# Side-chain swaps in an antibody Fv modelled against an actinomycete HIT family protein

## The starting complex

The starting design was a 228-residue antibody Fv, modelled against a helix and neighboring strands of a HIT family protein from Actinomycetes. Structures and effects on binding were all computed, from a predictive model's judgment of each interface, rather than measured.

Target: MSGRTPVTVVAETDAVLAFEHTHPSHPVHIVVMPKQHTPSLVDLGEGGDALLLKVLTVARDVAARVQEEHGAARVTANLGSYQESEHLHIHVTYGHQLESA

Starting Fv: VH: EVKLEESGGGLVQPGGSMKLSCVASRFPVSVLGFNWVRQSPEKGLEWVAQIRSKTFNYATHYAESVKGRFTISRDDSKSSVYLQMNNLRAEDTGIYYCTGLPFENWGQGTLVTVSA VL: DIVMTQAAPSVPVTPGESVSISCRSSKSVPDSFLFNGLYWFLQRPGQSPQLLIYRMKIRNSGVPDRFSGSGSGTAFTLRISRVEAEDVGVYYCMQRGLTPNTFGAGTKLELK

A model of the two together, with the target as the first chain:
């Protein structure tokens, strides 16, 4: 199963992928996620805290670049009914929320 | 939005020195990175130097044509970015702009003329 | 250094026409790292450059939708539909992502 969805990759390590959201909710919208299945921030699966630290390290580095570019960044993890998928996504965003479709 | 204003340009002889200033306002400048870009009739727009923010240890980068002669610096307490230019040559003549990293915010520019 | 080539030094135009301005790079311009890509600027007479398009095709805030960017790799186009008198000036492309950042020589849009 599965090739990767065709996305613009921002950063990649052995364990972590960061990419531009295909349907962004903000002018800057980057997703950082583990390659190994991880249900959510509060249900880490087999990767545990060690994998979470790798994800957060990449997210921190991405957020630092966004802050340097634009002066601010927001880092968000959604839980439960706010999750759009059953896999941990860390969102790095900047700007006003987009209203379009 | 950050607002940028350059100053310090003027007439200088070849081999001389000059220091440009760029004052940034309306934003906490310590989190931002900056560029100097120059413009001349002969070469058009030319990126000159970059200085990174505090988070990136104020790292600097230079165009090869100015390396060793120009020094970019900043003083976050004064919301200022500087370009020290030494051993100036005729080809350094142009309008010098300071810009943010996305090249969205530009100052008005300051003219540097290097002429015997 | 990566050479950015704008083959046409000027393009005459009648208001209401649509035009395209070309830019080519000597190497493929990356778009896979944050903020990298091809940028377009307009410099009106007596003004500083104004960012129009970044990362190939994304319009900067406040830029009319009659401006659009396209292209990838080594070939890029700025299209201006329904040109207005205020669009007169010099258009520059710039690559960001292959150090150092480099600009094209510019293409002047002139009224006929």

Binder residues are marked HC (heavy chain) or LC (light chain), and unmarked residues belong to the target. Numbering runs sequentially along each chain, without an antibody numbering scheme.

The heavy chain covered the end of the helix. Glu68 formed a salt bridge with HC Arg52 and hydrogen bonds with HC Gly33 and HC Ser53, while HC Phe56 lay across Ala64, Arg65 and Glu68. LC Phe35 rested on Val66, Glu69 and His70, and LC Leu34 on the strand residue Ile30. LC Arg55 paired with Glu20, and LC Arg96 with Glu69.

Each design was made from, and compared with, the best one so far, called the reference.

## The light-chain loops and the helix end

Design 1, LC D31N/L34R/F35Y, ranked far worse than the start. In CDR-L1, LC Asp31 had only grazed Thr8, whereas LC Leu34 and LC Phe35 had supplied nonpolar packing. Making that pair more polar may have been costly, but the variant could not be placed with confidence, leaving its contacts unknown.

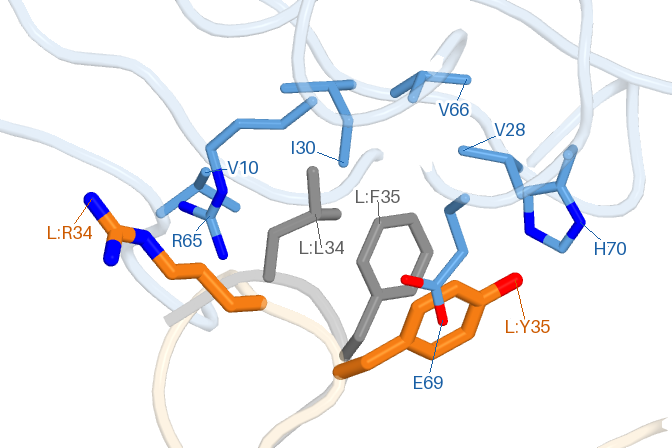
LC L34R/F35Y laid onto the earlier pose near Ile30, Val66, Glu69 and His70, with old side chains gray, new ones orange and target residues blue. Each close-up shows one of several predicted models, with close polar atoms joined by dashes; the text counts only contacts that most of the models share.

Design 2, HC S53I/P102G/E104Q, was predicted to improve binding and became the reference. HC Ile53 in CDR-H2 gave up the serine's side-chain hydrogen bond to Glu68 but kept the backbone bond and packing. In CDR-H3, HC Gly102 hydrogen-bonded to Glu69, where proline had merely packed, and HC Gln104 reached the Glu69 backbone, where glutamate had made no lasting contact. Freeing a backbone NH and removing a negative charge plausibly suited this acidic helix end, although no swap was isolated.

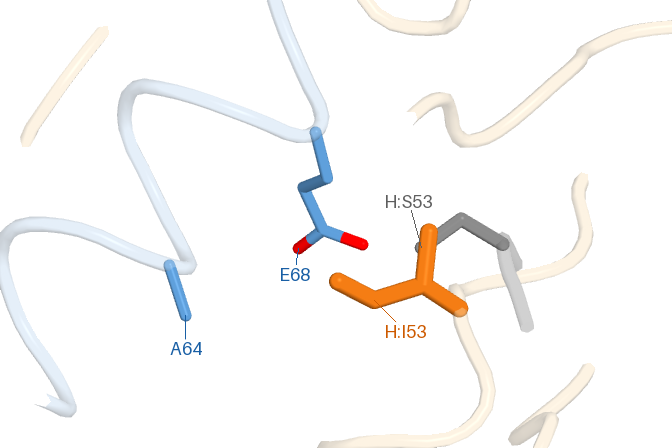
HC S53I beside Ala64 and Glu68.

Design 3, LC L34R/F35V, was computed to be strongly unfavorable. LC Leu34 had packed against Val10, Ile30 and Arg65, but arginine made only glancing contacts. LC Val35 kept none of the phenylalanine's packing on Val28, Val66, Glu69 and His70, and the pose shifted. This largely nonpolar patch probably needed more hydrophobic surface than the new pair offered.

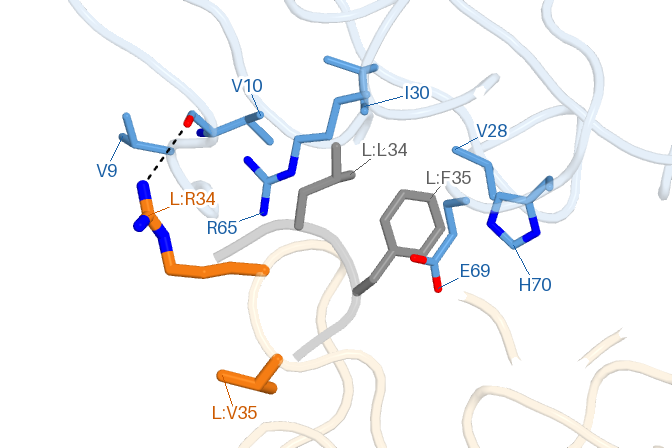
LC L34R/F35V near Val10, Val28, Ile30, Arg65, Glu69 and His70.

Design 4, LC I58F/T99F, ranked better and became the reference, retaining the earlier heavy-chain swaps. In CDR-L2, LC Phe58 kept the isoleucine's contact with Pro27 and extended to Leu98, a reasonable fit for a ring between nonpolar side chains. LC position 99, in CDR-L3, made no steady contact either way, though an indirect contribution remained possible. LC Phe33 gained packing on Thr8 and LC Tyr54 on Pro27, while LC Phe35 left Val28.

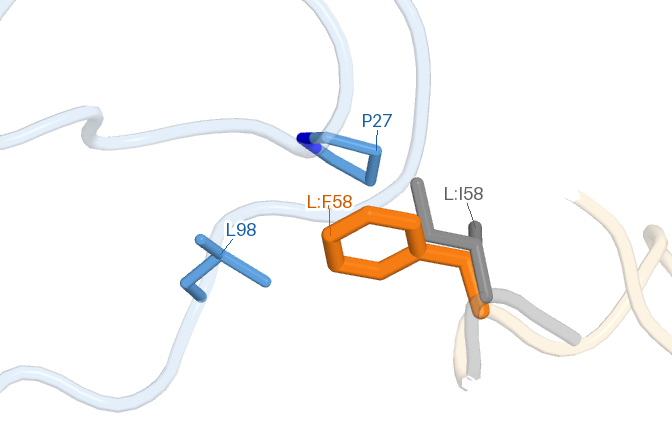
LC I58F beside Pro27 and Leu98, with the old binder laid onto the new pose.

## Around Glu68 and the adjoining loops

Design 5, HC R52T/F56Y with LC Y54I, was far inferior by the score. HC Thr52 lost the arginine's salt bridge and scarcely reached Glu68. HC Tyr56 kept Glu68 but lost Ala64 and Arg65, and isoleucine at LC framework position 54 kept Pro27 but lost His70. Charge pairing and aromatic packing were thus reduced together, and either could have accounted for the decline.

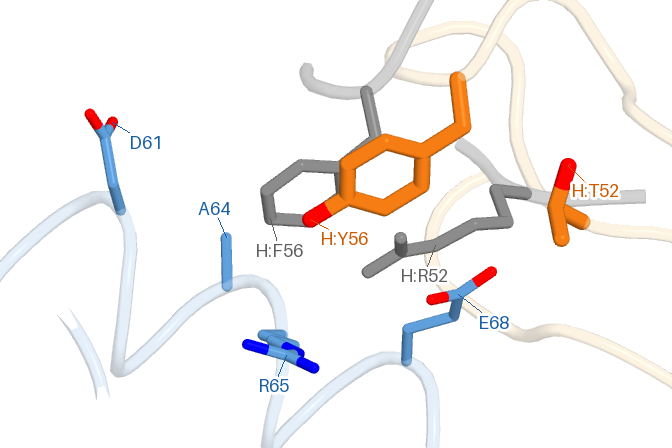
HC R52T/F56Y near Ala64, Arg65 and Glu68.

Design 6, LC S32T/N36K, was predicted to be neutral, and the reference stood. LC Thr32 preserved the serine's hydrogen bond to Thr8, as might be expected of a bond made through the backbone. Neither asparagine nor lysine at LC position 36 engaged the target steadily.

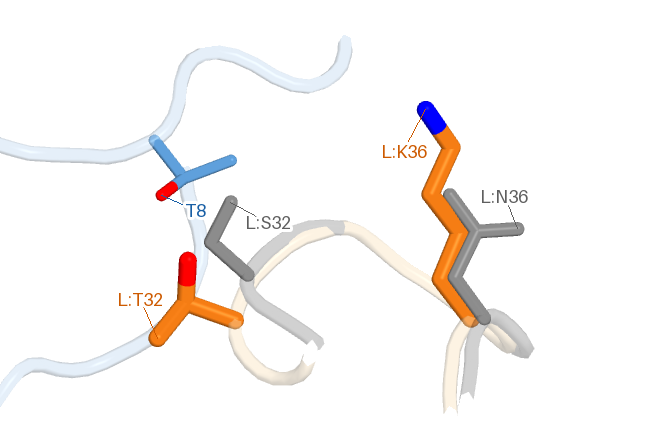
LC S32T next to Thr8.

Design 7, HC V31L with LC R55E, was predicted to impair binding. In CDR-H1, HC Leu31 still packed on Gln67 but lacked the valine's backbone hydrogen bond with Glu68. LC Arg55 had been bonded to the Pro27 backbone, and glutamate, which cannot normally donate a hydrogen to a carbonyl, only skimmed that region. Either loss may have mattered.

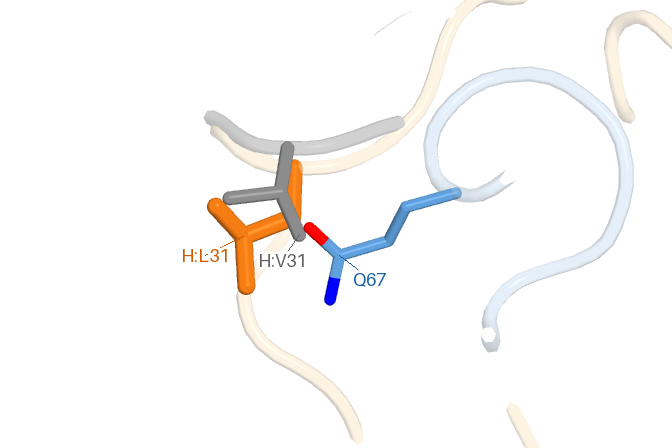
HC V31L against Gln67.

Design 8, HC F27Y/V31Q/L101Y, ranked worse. HC Tyr27 kept the packing on Gly71 and added a hydrogen bond to its backbone. HC Gln31 bonded to Gln67, but the backbone link to Glu68 disappeared, and HC Tyr101 retained the leucine's contact with Glu68 while losing Glu69. The new polar bonds apparently did not repay the poorer fit around the glutamates.

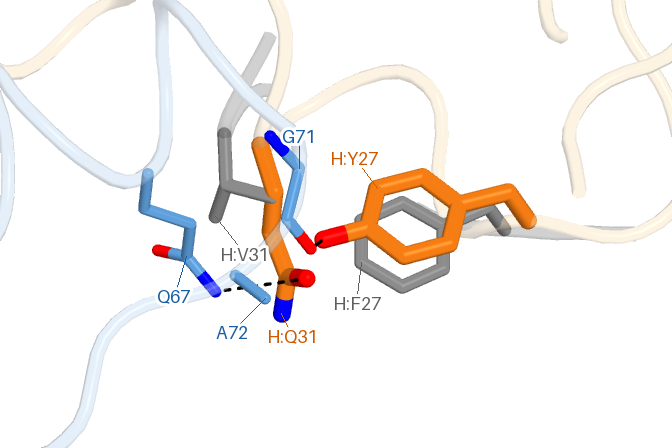
HC F27Y/V31Q near Gln67, Gly71 and Ala72.

Design 9, HC L32K/G33P/I53V, was predicted to be highly deleterious. HC Leu32 had lightly touched the helix end, and lysine made no steady contact. HC Pro33, lacking a backbone NH, lost the glycine's hydrogen bond with Glu68. HC Val53 still packed there, but the backbone bonds from HC positions 31 and 53 also vanished. Dismantling this network was the likeliest cause.

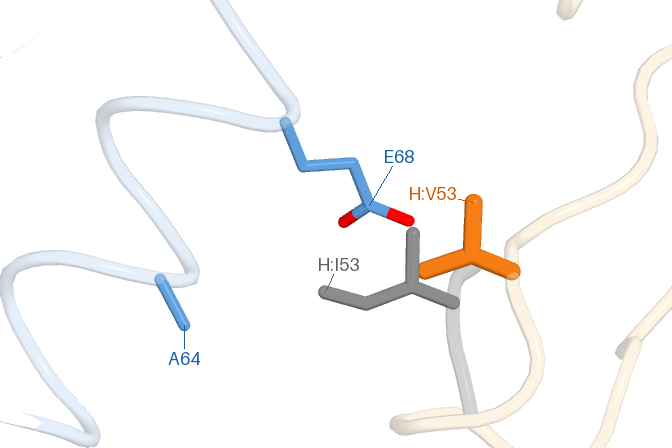
HC I53V beside Ala64 and Glu68.

Design 10, HC I53P/Q104K, ranked far below the reference. HC Pro53 packed on Glu68 but could not donate the isoleucine's backbone hydrogen bond, and the bond from HC Val31 went too. HC Lys104 merely brushed His70 and Tyr94, whereas glutamine had packed on His70 and bonded to the Glu69 backbone. Both swaps seemed to loosen the modelled hold on the helix end.

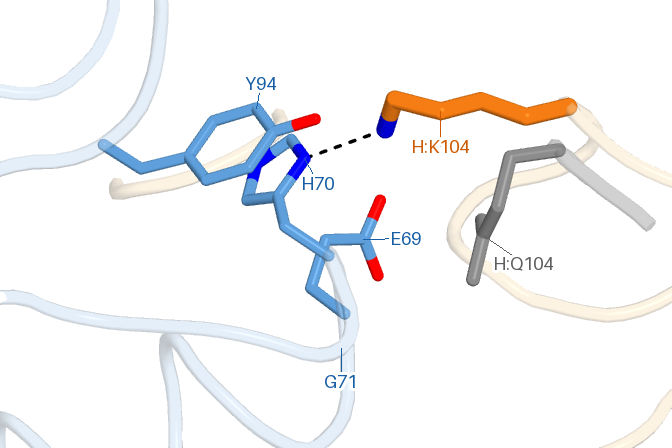
HC Q104K near Glu69, His70, Gly71 and Tyr94.

## The rim and the strand face

Design 11, HC F27I/T55K with LC S61D, was computed to be neutral and was not kept. HC Ile27 lost the ring's contact with Gly71. HC Lys55 turned the threonine's marginal contacts into packing on Asp61 and Ala64 and a salt bridge with Asp61, but sat near the like-charged Arg60. LC Asp61 hydrogen-bonded to His96, which serine had only grazed. Gains and losses may have cancelled.

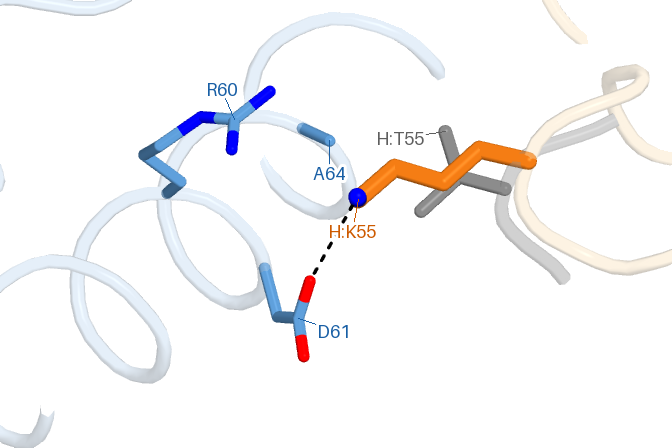
HC T55K near Arg60, Asp61 and Ala64.

Design 12, HC P28D with LC S32T, ranked level with the reference and was likewise dropped. HC position 28 had no steady target contact as either residue. LC Thr32 packed on Thr8 instead of hydrogen-bonding to it, suggesting that this bond was dispensable.

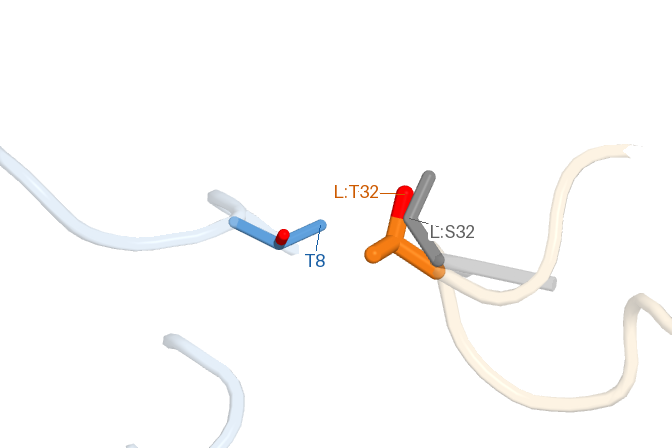
LC S32T beside Thr8.

Design 13, HC L32R with LC L34I/Y39W, was computed to be unfavorable. HC Arg32 gained a hydrogen bond to the His70 backbone, while LC Trp39, like the tyrosine, hardly met Glu69. LC Ile34 packed on Glu20 and Ile30 but lost the leucine's contacts with Val10 and Arg65 and its backbone bond to Glu20. Branching closer to the backbone may have fitted this patch poorly.

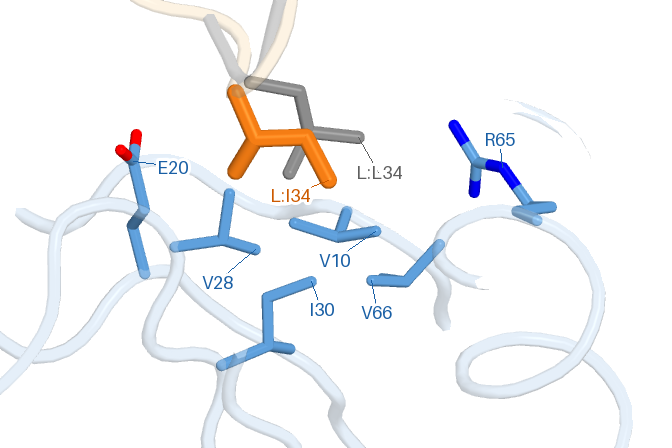
LC L34I among Val10, Glu20, Ile30 and Arg65.

Design 14, HC G102L with LC L34F/Y54T, was predicted to impair binding severely. HC Leu102 packed on Glu69 and His70 in place of the glycine's backbone bond. LC Phe34 kept the leucine's packing and added Val62, but lost the bond to Glu20, and LC Thr54 lost the tyrosine's contacts with Pro27 and His70. The pose moved, and LC Phe35 left Val66 and Glu69, perhaps because added bulk pushed the loops off the helix.

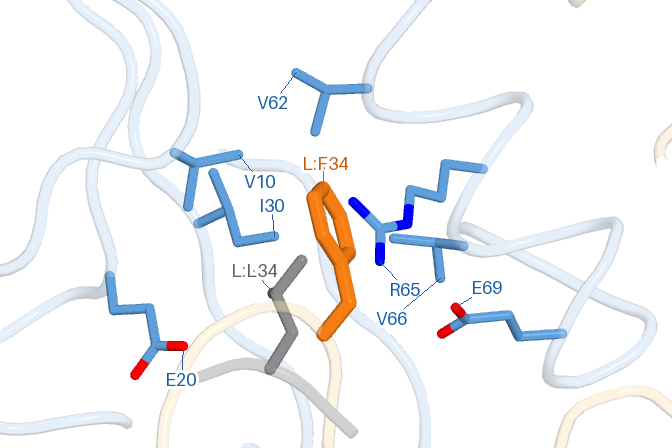
LC L34F near Val10, Ile30, Val62 and Arg65.

Design 15, HC I53S/F56Y with LC S32T, was inferior by the score. HC Ser53 restored the original side-chain hydrogen bond to Glu68, HC Tyr56 again lost Ala64, and LC Thr32 made only faint contact with Thr8 and Glu20. Since LC S32T had appeared in neutral designs, the more polar CDR-H2 pair was the likelier source of the penalty.

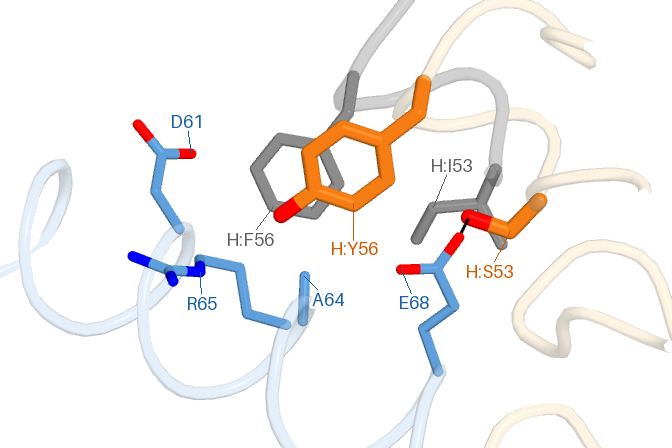
HC I53S/F56Y near Ala64, Arg65 and Glu68.

Design 16, LC L34Y/R96S, was predicted to be neutral, leaving the reference in place. LC Tyr34 kept Val10 and Arg65 but lost Ile30 and the bond to Glu20, and LC Ser96 gave up the salt bridge with Glu69. New contacts, from HC Gln104 to Tyr94 and LC Phe33 to Val10, may have compensated. Neither the leucine nor that salt bridge appeared essential.

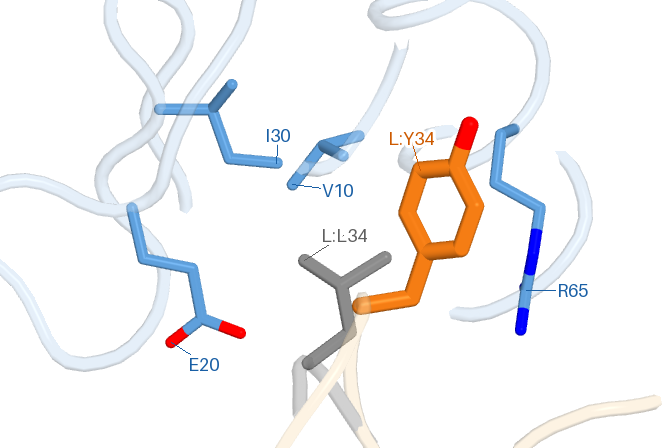
LC L34Y near Val10, Glu20, Ile30 and Arg65.

## The acidic pair and its surroundings

Design 17, HC G33R/G102R, ranked far worse. Both arginines kept the glycines' backbone bonds. HC Arg33 added salt bridges with Glu68 and Glu69, and HC Arg102 packed on Glu69, His70 and Tyr94 and hydrogen-bonded to Tyr94. These gains did not explain the result. Crowding was a possibility, since HC Leu101 left Glu68 and LC Phe35 left Val66.

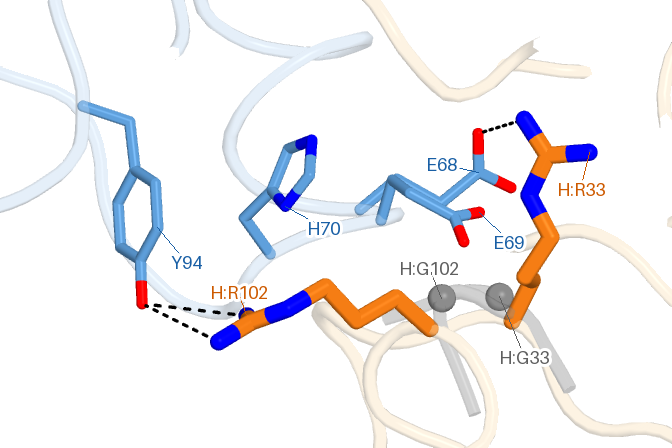
HC G33R/G102R around Glu68, Glu69, His70 and Tyr94.

Design 18, LC F33Q/Y39R/F58W, was predicted to be deleterious. LC Gln33 traded the phenylalanine's packing on Thr8 and Arg65 for hydrogen bonds with Glu20 and the His29 backbone. LC Arg39 turned a marginal contact with Glu69 into a salt bridge, and LC Trp58 kept Pro27 and Leu98. However, HC Val31 and HC Gly33 lost their backbone bonds with Glu68, which may have outweighed the gains.

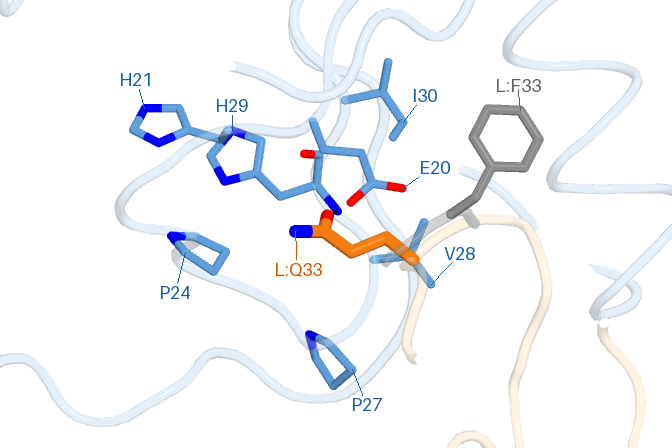
LC F33Q near Glu20, Pro27, His29 and Ile30, with the old binder laid onto the new pose.

## The interface as a whole

Design 4 was the best overall, carrying HC S53I/P102G/E104Q and LC I58F/T99F. It ranked far better than the start, and its interface was predicted with moderate confidence.

Final Fv: VH: EVKLEESGGGLVQPGGSMKLSCVASRFPVSVLGFNWVRQSPEKGLEWVAQIRIKTFNYATHYAESVKGRFTISRDDSKSSVYLQMNNLRAEDTGIYYCTGLGFQNWGQGTLVTVSA VL: DIVMTQAAPSVPVTPGESVSISCRSSKSVPDSFLFNGLYWFLQRPGQSPQLLIYRMKFRNSGVPDRFSGSGSGTAFTLRISRVEAEDVGVYYCMQRGLFPNTFGAGTKLELK

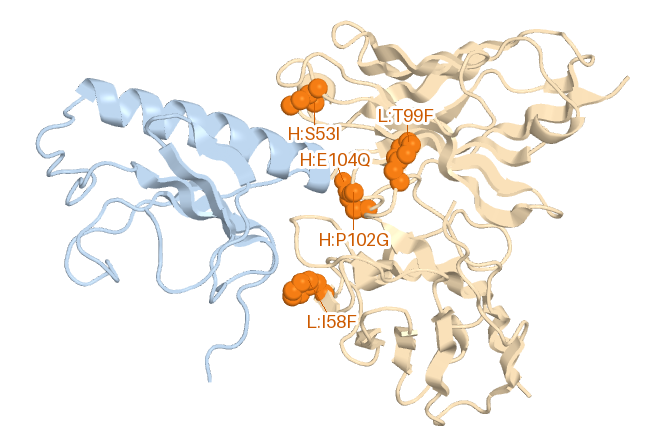
The final complex, with the target pale blue, the binder pale orange and side chains that differ from the start as orange spheres.

The predictions favored a close, backbone-led fit around Glu68 and Glu69. Glu68 was best served by backbone hydrogen bonds from HC Val31, HC Gly33 and HC Ile53, together with a salt bridge from HC Arg52. At Glu69, the preferred arrangement was leucine at HC position 101, glycine at HC 102 and a neutral amide at HC 104.

Around that center, the predictions favored nonpolar and aromatic packing: HC Phe56 over Ala64 and Arg65, LC Phe35 over Val66 and His70, LC Tyr54 over Pro27 and His70, and LC Phe58 over Pro27 and Leu98. Leucine suited LC position 34 against Val10 and Ile30, with tyrosine tolerated in one combination.

Designs fared poorly with proline at HC 33 or 53, bulky replacements for the glycines at HC 33 and 102, arginine at LC 34, or smaller side chains at LC 35 and 54. Added salt bridges never accompanied a better ranking. Because swaps were always made in groups, these preferences remained inferences about individual positions.